Student: The nanobody covers a mostly helical surface of the Clp protease adapter protein ClpS, where methionines and valines lie among glutamates.

The target is: MSTQVINKPDTKSNTKRRHDPGYKVLLHNDSYNTMEYVVQVLMETVSLSEPQAVSVMMETHQTGVGLVTTCALEHAEFYCESLKSRGLTSTIEPAE

The starting nanobody is: EVQLVESGGGLVQAGGSLRLSCVASGIGAGLKLMAWYRQPPGNERDWVATIYQRTTLYADSVKGRFTVSRDNAKNTLYLQMNSLEPEDTATYYCWDMSRGIWGQGTLVTVSS

A model of the two together, with the target as the first chain:
């Protein structure tokens, strides 16, 4: 006798995915890249608006680290690698 | 050689206004990424405002009271300061962030 198991969607699992705080993409200060280049790369690579990119650049300069964006892990890894490929110093970390 | 010269500082009553100017010389390509900083007596330099292309950013302490602007034909950066308060007392510096050059500063004193 073969009994099919009825799979019910796990509502708790779906709720947890929607509450994922994600990962921070961080930009670190360096003395090699000009500040204008940093702004340009942020706009081109992460699609930040000009005000967003200037703000992140200023935060990075003033404090040593700027928050570029917070997003799902796969996107954060992509942005981080893309920023590094353009010569910037970037890391990711869990938002929480 | 590139030089930045600030002017327009002085003594002003609380609630008053001043307009600072920063004239750049020797800058063949013009003004680019520019900022205003201020150094209150006995303290470190604090960021005031940044201007880049169409973007302006302000420190929270001055937002709504100060306006940064520029005139590229005159290679001049401006800071319009309104509703001045005694805590705005400082030496104000312009900074060419693209070239890494500071001006010599202009003193603003706001009295009660």
């Amino acid at each position: 006798m073969s009994t099919q198991v009825i799979n019910k969607p796990d509502t708790k699992s779906n709720t947890k995915r929607r509450h994922d705080p994600g990962y921070k993409v961080l930009l670190h200060n360096d003395s090699y890249n000009t500040m204008e280049y940093v702004v340009q790369v942020l706009m081109e690579t992460v699609s930040l608006s000009e005000p967003q990119a200037v703000s992140v650049m200023m935060e990075t300069h003033q404090t040593g680290v700027g928050l570029v964006t917070t997003c799902a892990l796969e996107h954060a890894e992509f942005y981080c690698e893309s920023l590094k490929s353009r010569g910037l110093t970037s890391t990711i970390e869990p938002a929480e | 050689e590139v030089q930045l010269v600030e002017s327009g500082g002085g003594l002003v009553q609380a609630g008053g206004s001043l307009r600072l100017s920063c004239v750049a010389s020797g800058i063949g390509a013009g003004l680019k990424l520019m900022a205003w900083y201020r150094q209150p007596p006995g303290n470190e330099r604090d960021w005031v405002a940044t201007i880049y292309q169409r973007t302006t950013l302000y420190a929270d302490s001055v937002k709504g009271r100060f306006t940064v602007s520029r005139d590229n034909a005159k290679n001049t950066l401006y800071l319009q300061m309104n509703s001045l308060e005694p805590e705005d007392t400082a030496t104000y510096y312009c900074w060419d962030m693209s070239r890494g050059i500071w001006g010599q500063g202009t003193l603003v004193t706001v009295s009660s």

Numbering runs sequentially along each chain. How do we judge each design?

Tutor: Against the template, meaning the best design so far. Structures and binding outcomes alike are a model's plausible guesses, not measurements.

Student: Binder Y52, in CDR2, rests against target E36, V39, E50 and V54. Should Y52->W go into affinity maturation?

Tutor: No; it is predicted to undermine binding severely. No reliable bound arrangement emerges, perhaps because the larger ring cannot fit.

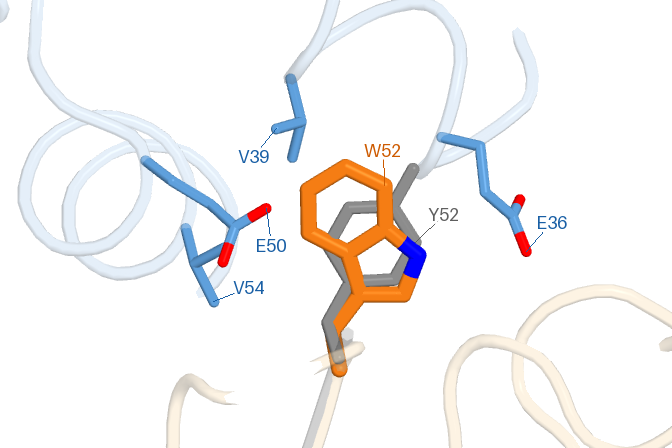
Y52->W beside target E36, V39, E50 and V54, with the old side chain gray, the new one orange and target residues blue. These views use one predicted model apiece and draw its polar contacts as dashes; the text goes by what most predictions agree on, which may be fewer bonds.

Student: At that same site, is Y52->F a gain or a loss?

Tutor: A predicted loss, with the binder's placement uncertain. Phenylalanine lacks only the hydroxyl, so that polar group probably matters beside the glutamates.

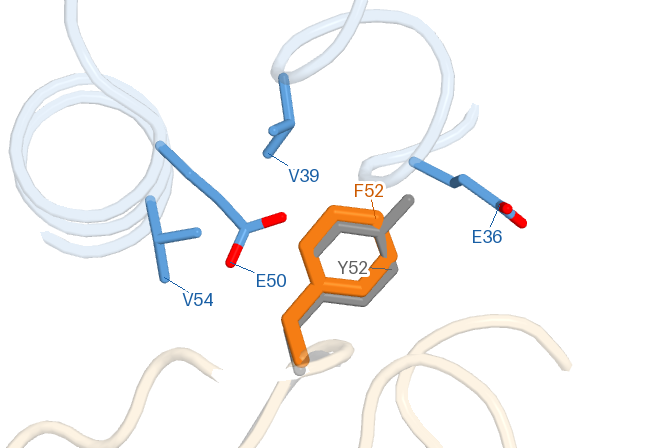
Y52->F with target E36, V39, E50 and V54.

Student: Binder L57, in CDR2, touches target V54 and S55. Does L57->Y tighten or loosen binding?

Tutor: Loosens it, by the look of the prediction. The design finds no convincing fit; a long, rigid ring may sit badly against this helix.

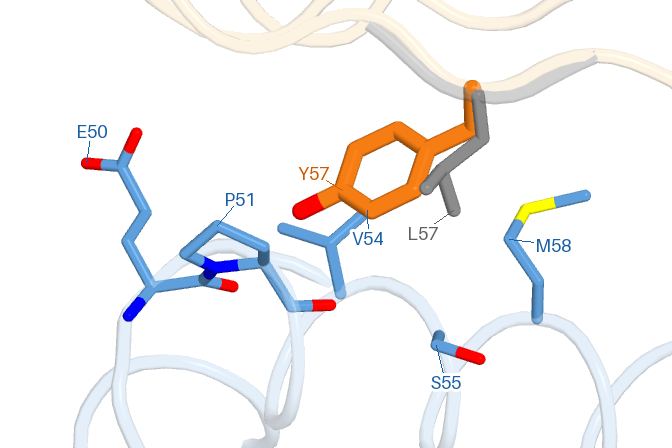
L57->Y laid onto the template's pose, near target E50, P51, V54, S55 and M58.

Student: Binder S98, in CDR3, hydrogen-bonds to target E36. Is S98->G worth including?

Tutor: Optional; predicted binding seems unaffected, and serine stays. Glycine only grazes target T34, suggesting that serine's hydrogen bond contributes little.

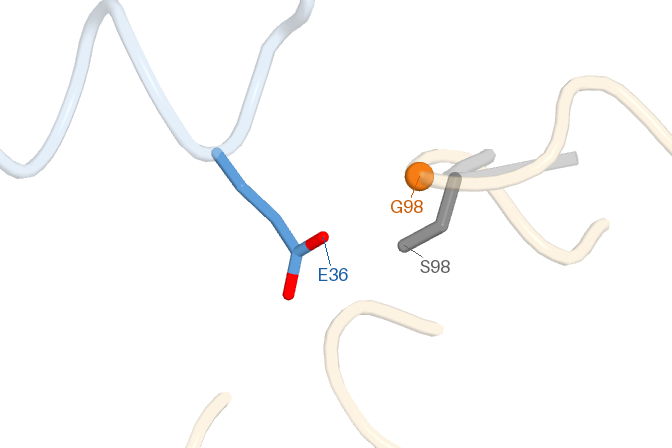
S98->G with target E36.

Student: Binder T55, in CDR2, hydrogen-bonds to target E50 through backbone and side chain, and nestles against E50, P51 and V54. Is T55->W a gain or a loss?

Tutor: A large predicted loss, leaving no dependable placement. Tryptophan removes the hydroxyl and probably crowds a closely fitted turn.

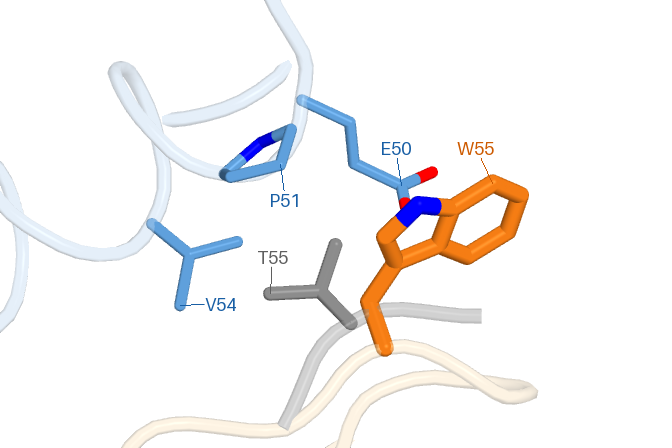
T55->W laid onto the template's pose, near target E50, P51 and V54.

Student: With S98->K replacing the serine that bonds to target E36, is binding tightened or loosened?

Tutor: Loosened, in the model, although lysine lies against E36 and forms a salt bridge. The contacts don't explain this; an added charge pair is no guarantee of improvement.

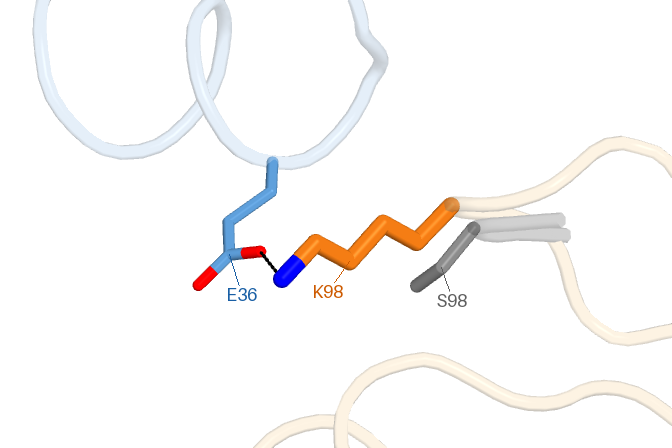
S98->K with target E36.

Student: Back at the leucine touching target V54 and S55, should L57->N go forward?

Tutor: No; expected binding falls sharply, and the complex is uncertain. Asparagine is near leucine's size but polar, so the site likely needs hydrophobic contact.

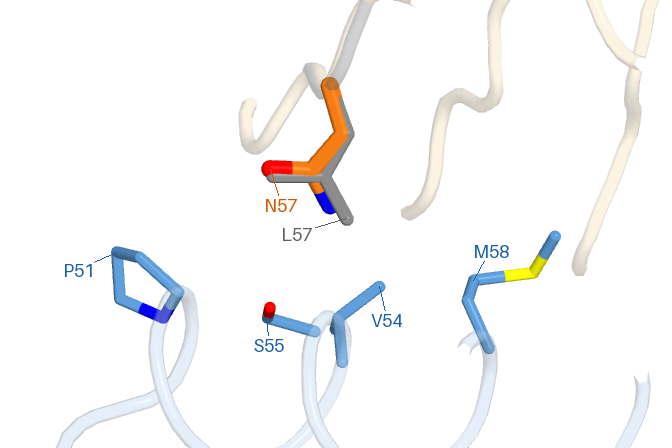
L57->N laid onto the template's pose, near target P51, V54, S55 and M58.

Student: Binder K32, in CDR1, leans on target E36. Would you call K32->R a gain or a loss?

Tutor: A predicted gain, and this design becomes the template. Arginine keeps the contact and adds a salt bridge to E36, perhaps because its broad charged tip reaches the carboxylate more easily.

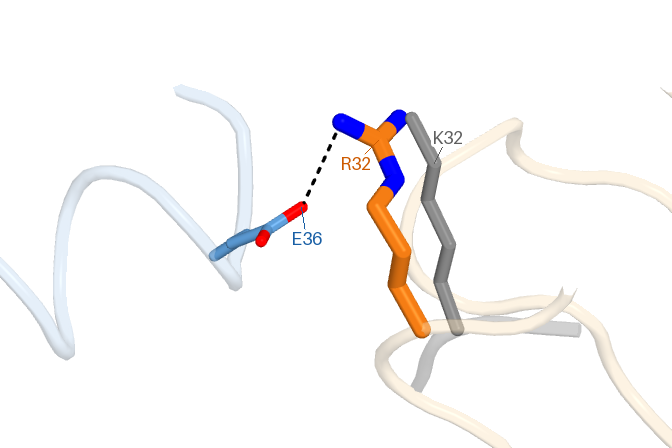
K32->R with target E36.

Student: Does L57->F, at the contact with target V54 and S55, tighten or loosen binding?

Tutor: Loosens it greatly, the model suggests, with no trustworthy docking. As with tyrosine, an aromatic ring seems the wrong shape here.

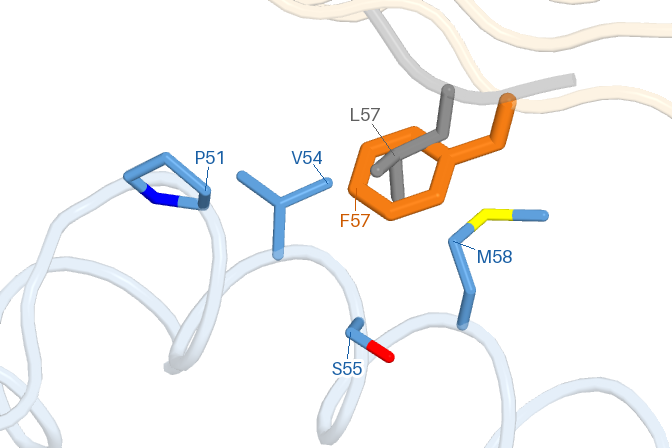
L57->F with target P51, V54, S55 and M58.

Student: Binder S98 still hydrogen-bonds to target E36. Should S98->D be adopted?

Tutor: Yes; it boosts predicted binding greatly and joins the template. Aspartate touches target T34 and M35 and hydrogen-bonds to the backbone of M35 and E36. These two begin a helix, where exposed amide groups welcome a negative charge. Such capping probably outweighs both repulsion from E36's nearby side chain and the loss of binder R32's packing against it.

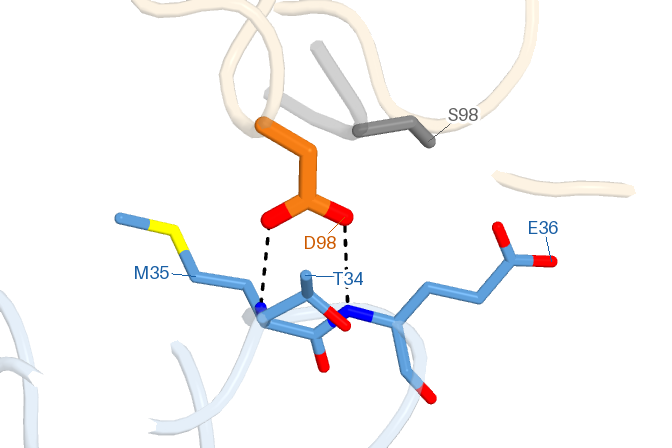
S98->D with target T34, M35 and E36.

Student: Binder T50, in CDR2, meets target M58. Is T50->I a gain or a loss?

Tutor: A computed loss. Isoleucine still meets M58, but binder M97 loses that contact, and binder D98 no longer presses on target T34 and M35. The extra bulk may nudge CDR3 out of position.

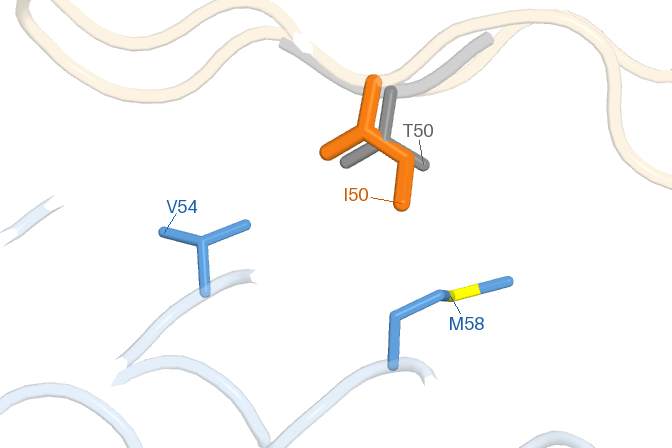
T50->I with target V54 and M58.

Student: Binder W95, in CDR3, lies against target H61. With W95->T, is binding tighter or looser?

Tutor: Tighter, as modelled, so the template takes it. Threonine makes no lasting target contact, and binder M97 loses touch with target M57. The contacts don't explain the gain, though removing a bulky ring might let the loop settle.

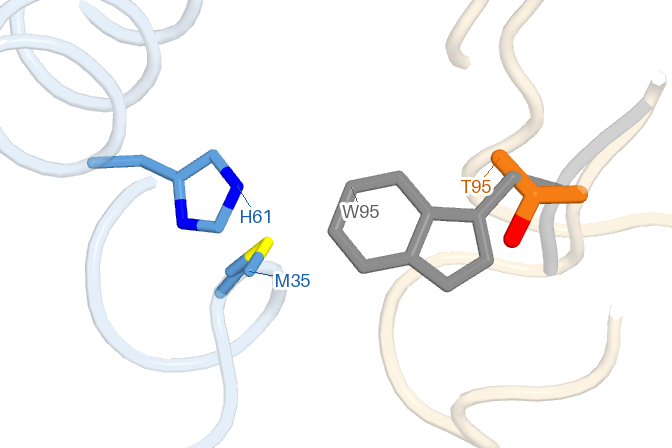
W95->T with target M35 and H61.

Student: Binder D98 touches target T34 and M35 and bonds to the backbone of M35 and E36. Should D98->G go forward?

Tutor: No; it is predicted to undermine binding badly. Glycine merely brushes target E36, and binder Y52 loses its hydrogen bond and packing there, although binder L33 gains contact. Glycine is a harmless replacement for serine but a costly one for aspartate, which supports the capping interpretation.

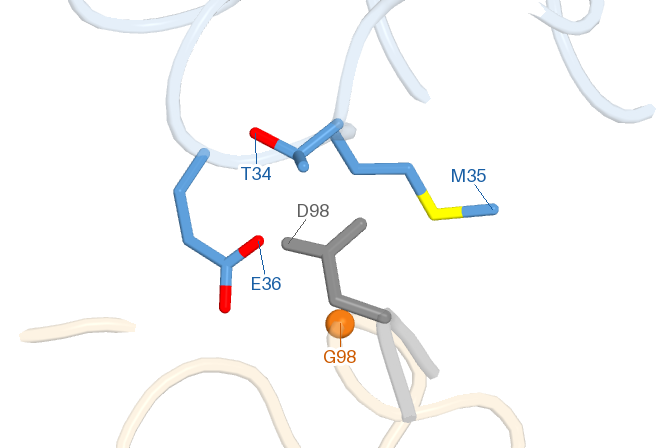
D98->G with target T34, M35 and E36.

Student: Binder L33, in CDR1, sits against target M35 and M57. Is L33->F a gain or a loss?

Tutor: A wash in the prediction, so leucine stays. Phenylalanine keeps M35 and trades M57 for target V39, while binder M97 picks up target H61. One hydrophobic contact apparently replaces another.

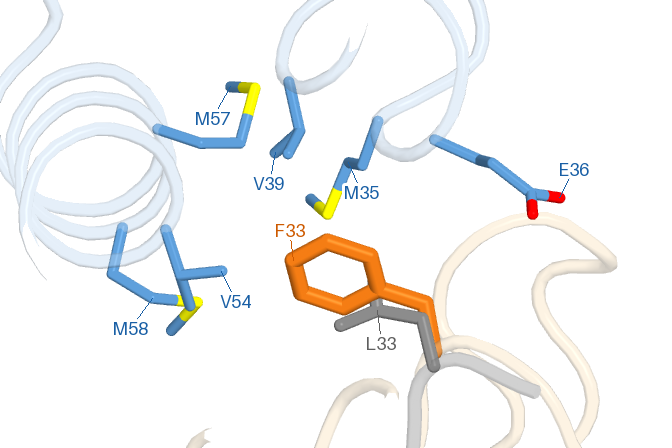
L33->F with target M35, E36, V39, V54, M57 and M58.

Student: Binder L57 now touches target V54, S55 and M58. Does L57->I tighten or loosen binding?

Tutor: Seemingly neither, by the model, and the template is unchanged. Isoleucine keeps V54 and M58 but misses S55, suggesting that the hydrophobic contacts are the ones that count.

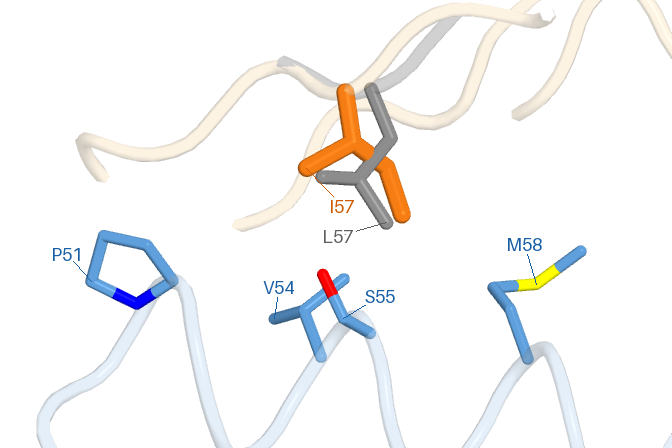
L57->I with target P51, V54, S55 and M58.

Student: Binder Y52 now hydrogen-bonds to target E36 and rests on E36, V39 and V54. Does Y52->R belong in affinity maturation?

Tutor: No; it is expected to weaken binding. Arginine keeps both valine contacts and forms salt bridges with target E36 and E50. However, binder R32 loses its bridge to E36, and binder Q53 and R54 lose their packing and backbone hydrogen bond, respectively, with E50. The new arginine seems to compete with its neighbours for partners.

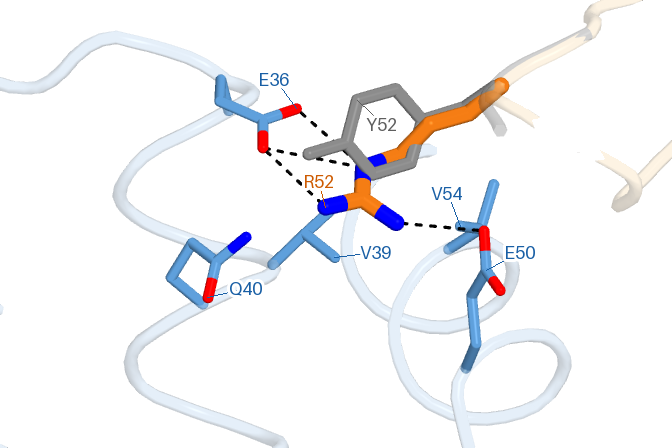
Y52->R with target E36, V39, Q40, E50 and V54.

Student: Is L57->G, at the contact with target V54, S55 and M58, a gain or a loss?

Tutor: A large predicted loss. Glycine holds no stable contact with the target, probably leaving the hydrophobic patch uncovered and the binder's backbone more flexible.

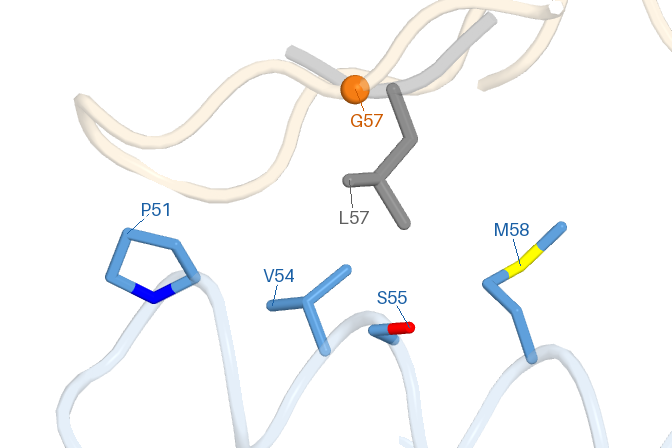
L57->G with target P51, V54, S55 and M58.

Student: Which design comes out best overall?

Tutor: K32->R/W95->T/S98->D, predicted to bind far better than the start, with a confidently modelled interface.

Its sequence is: EVQLVESGGGLVQAGGSLRLSCVASGIGAGLRLMAWYRQPPGNERDWVATIYQRTTLYADSVKGRFTVSRDNAKNTLYLQMNSLEPEDTATYYCTDMDRGIWGQGTLVTVSS

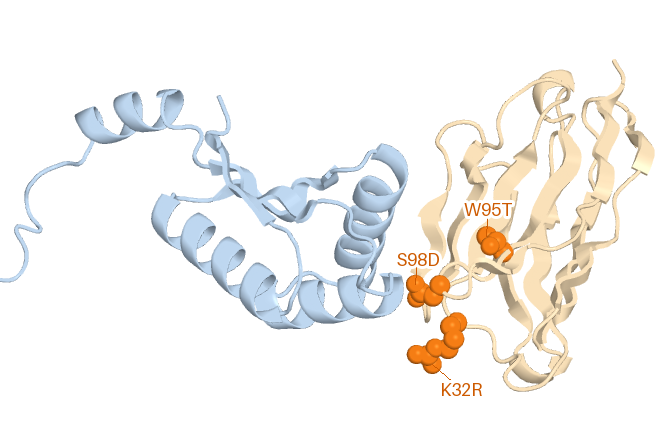
The final complex, with ClpS pale blue, the nanobody pale orange and the side chains of K32->R/W95->T/S98->D as orange spheres.

Student: What does this target want from a binder?

Tutor: The predictions favor aspartate at binder position 98, facing the backbone of target M35 and E36, while arginine at 32 and tyrosine at 52 engage E36's side chain. Target E50 is held by binder R54's backbone and by the small, hydroxyl-bearing T55.

The target's methionines and valines favor well-fitted hydrophobic partners: leucine or isoleucine at binder position 57, and leucine or phenylalanine at 33. Binder W47, T50 and M97 also cover target M58, though W47 and M97 are untested. At binder position 95, threonine is preferred to tryptophan even without a target contact.

In the binder, the predictions argue against aromatic rings, asparagine or glycine at 57, extra bulk at 50 or 55, lysine or glycine at 98, and replacing Y52 even with another ring. They also discourage adding positive charge simply because a glutamate is near, since a new salt bridge can displace contacts the binder already has.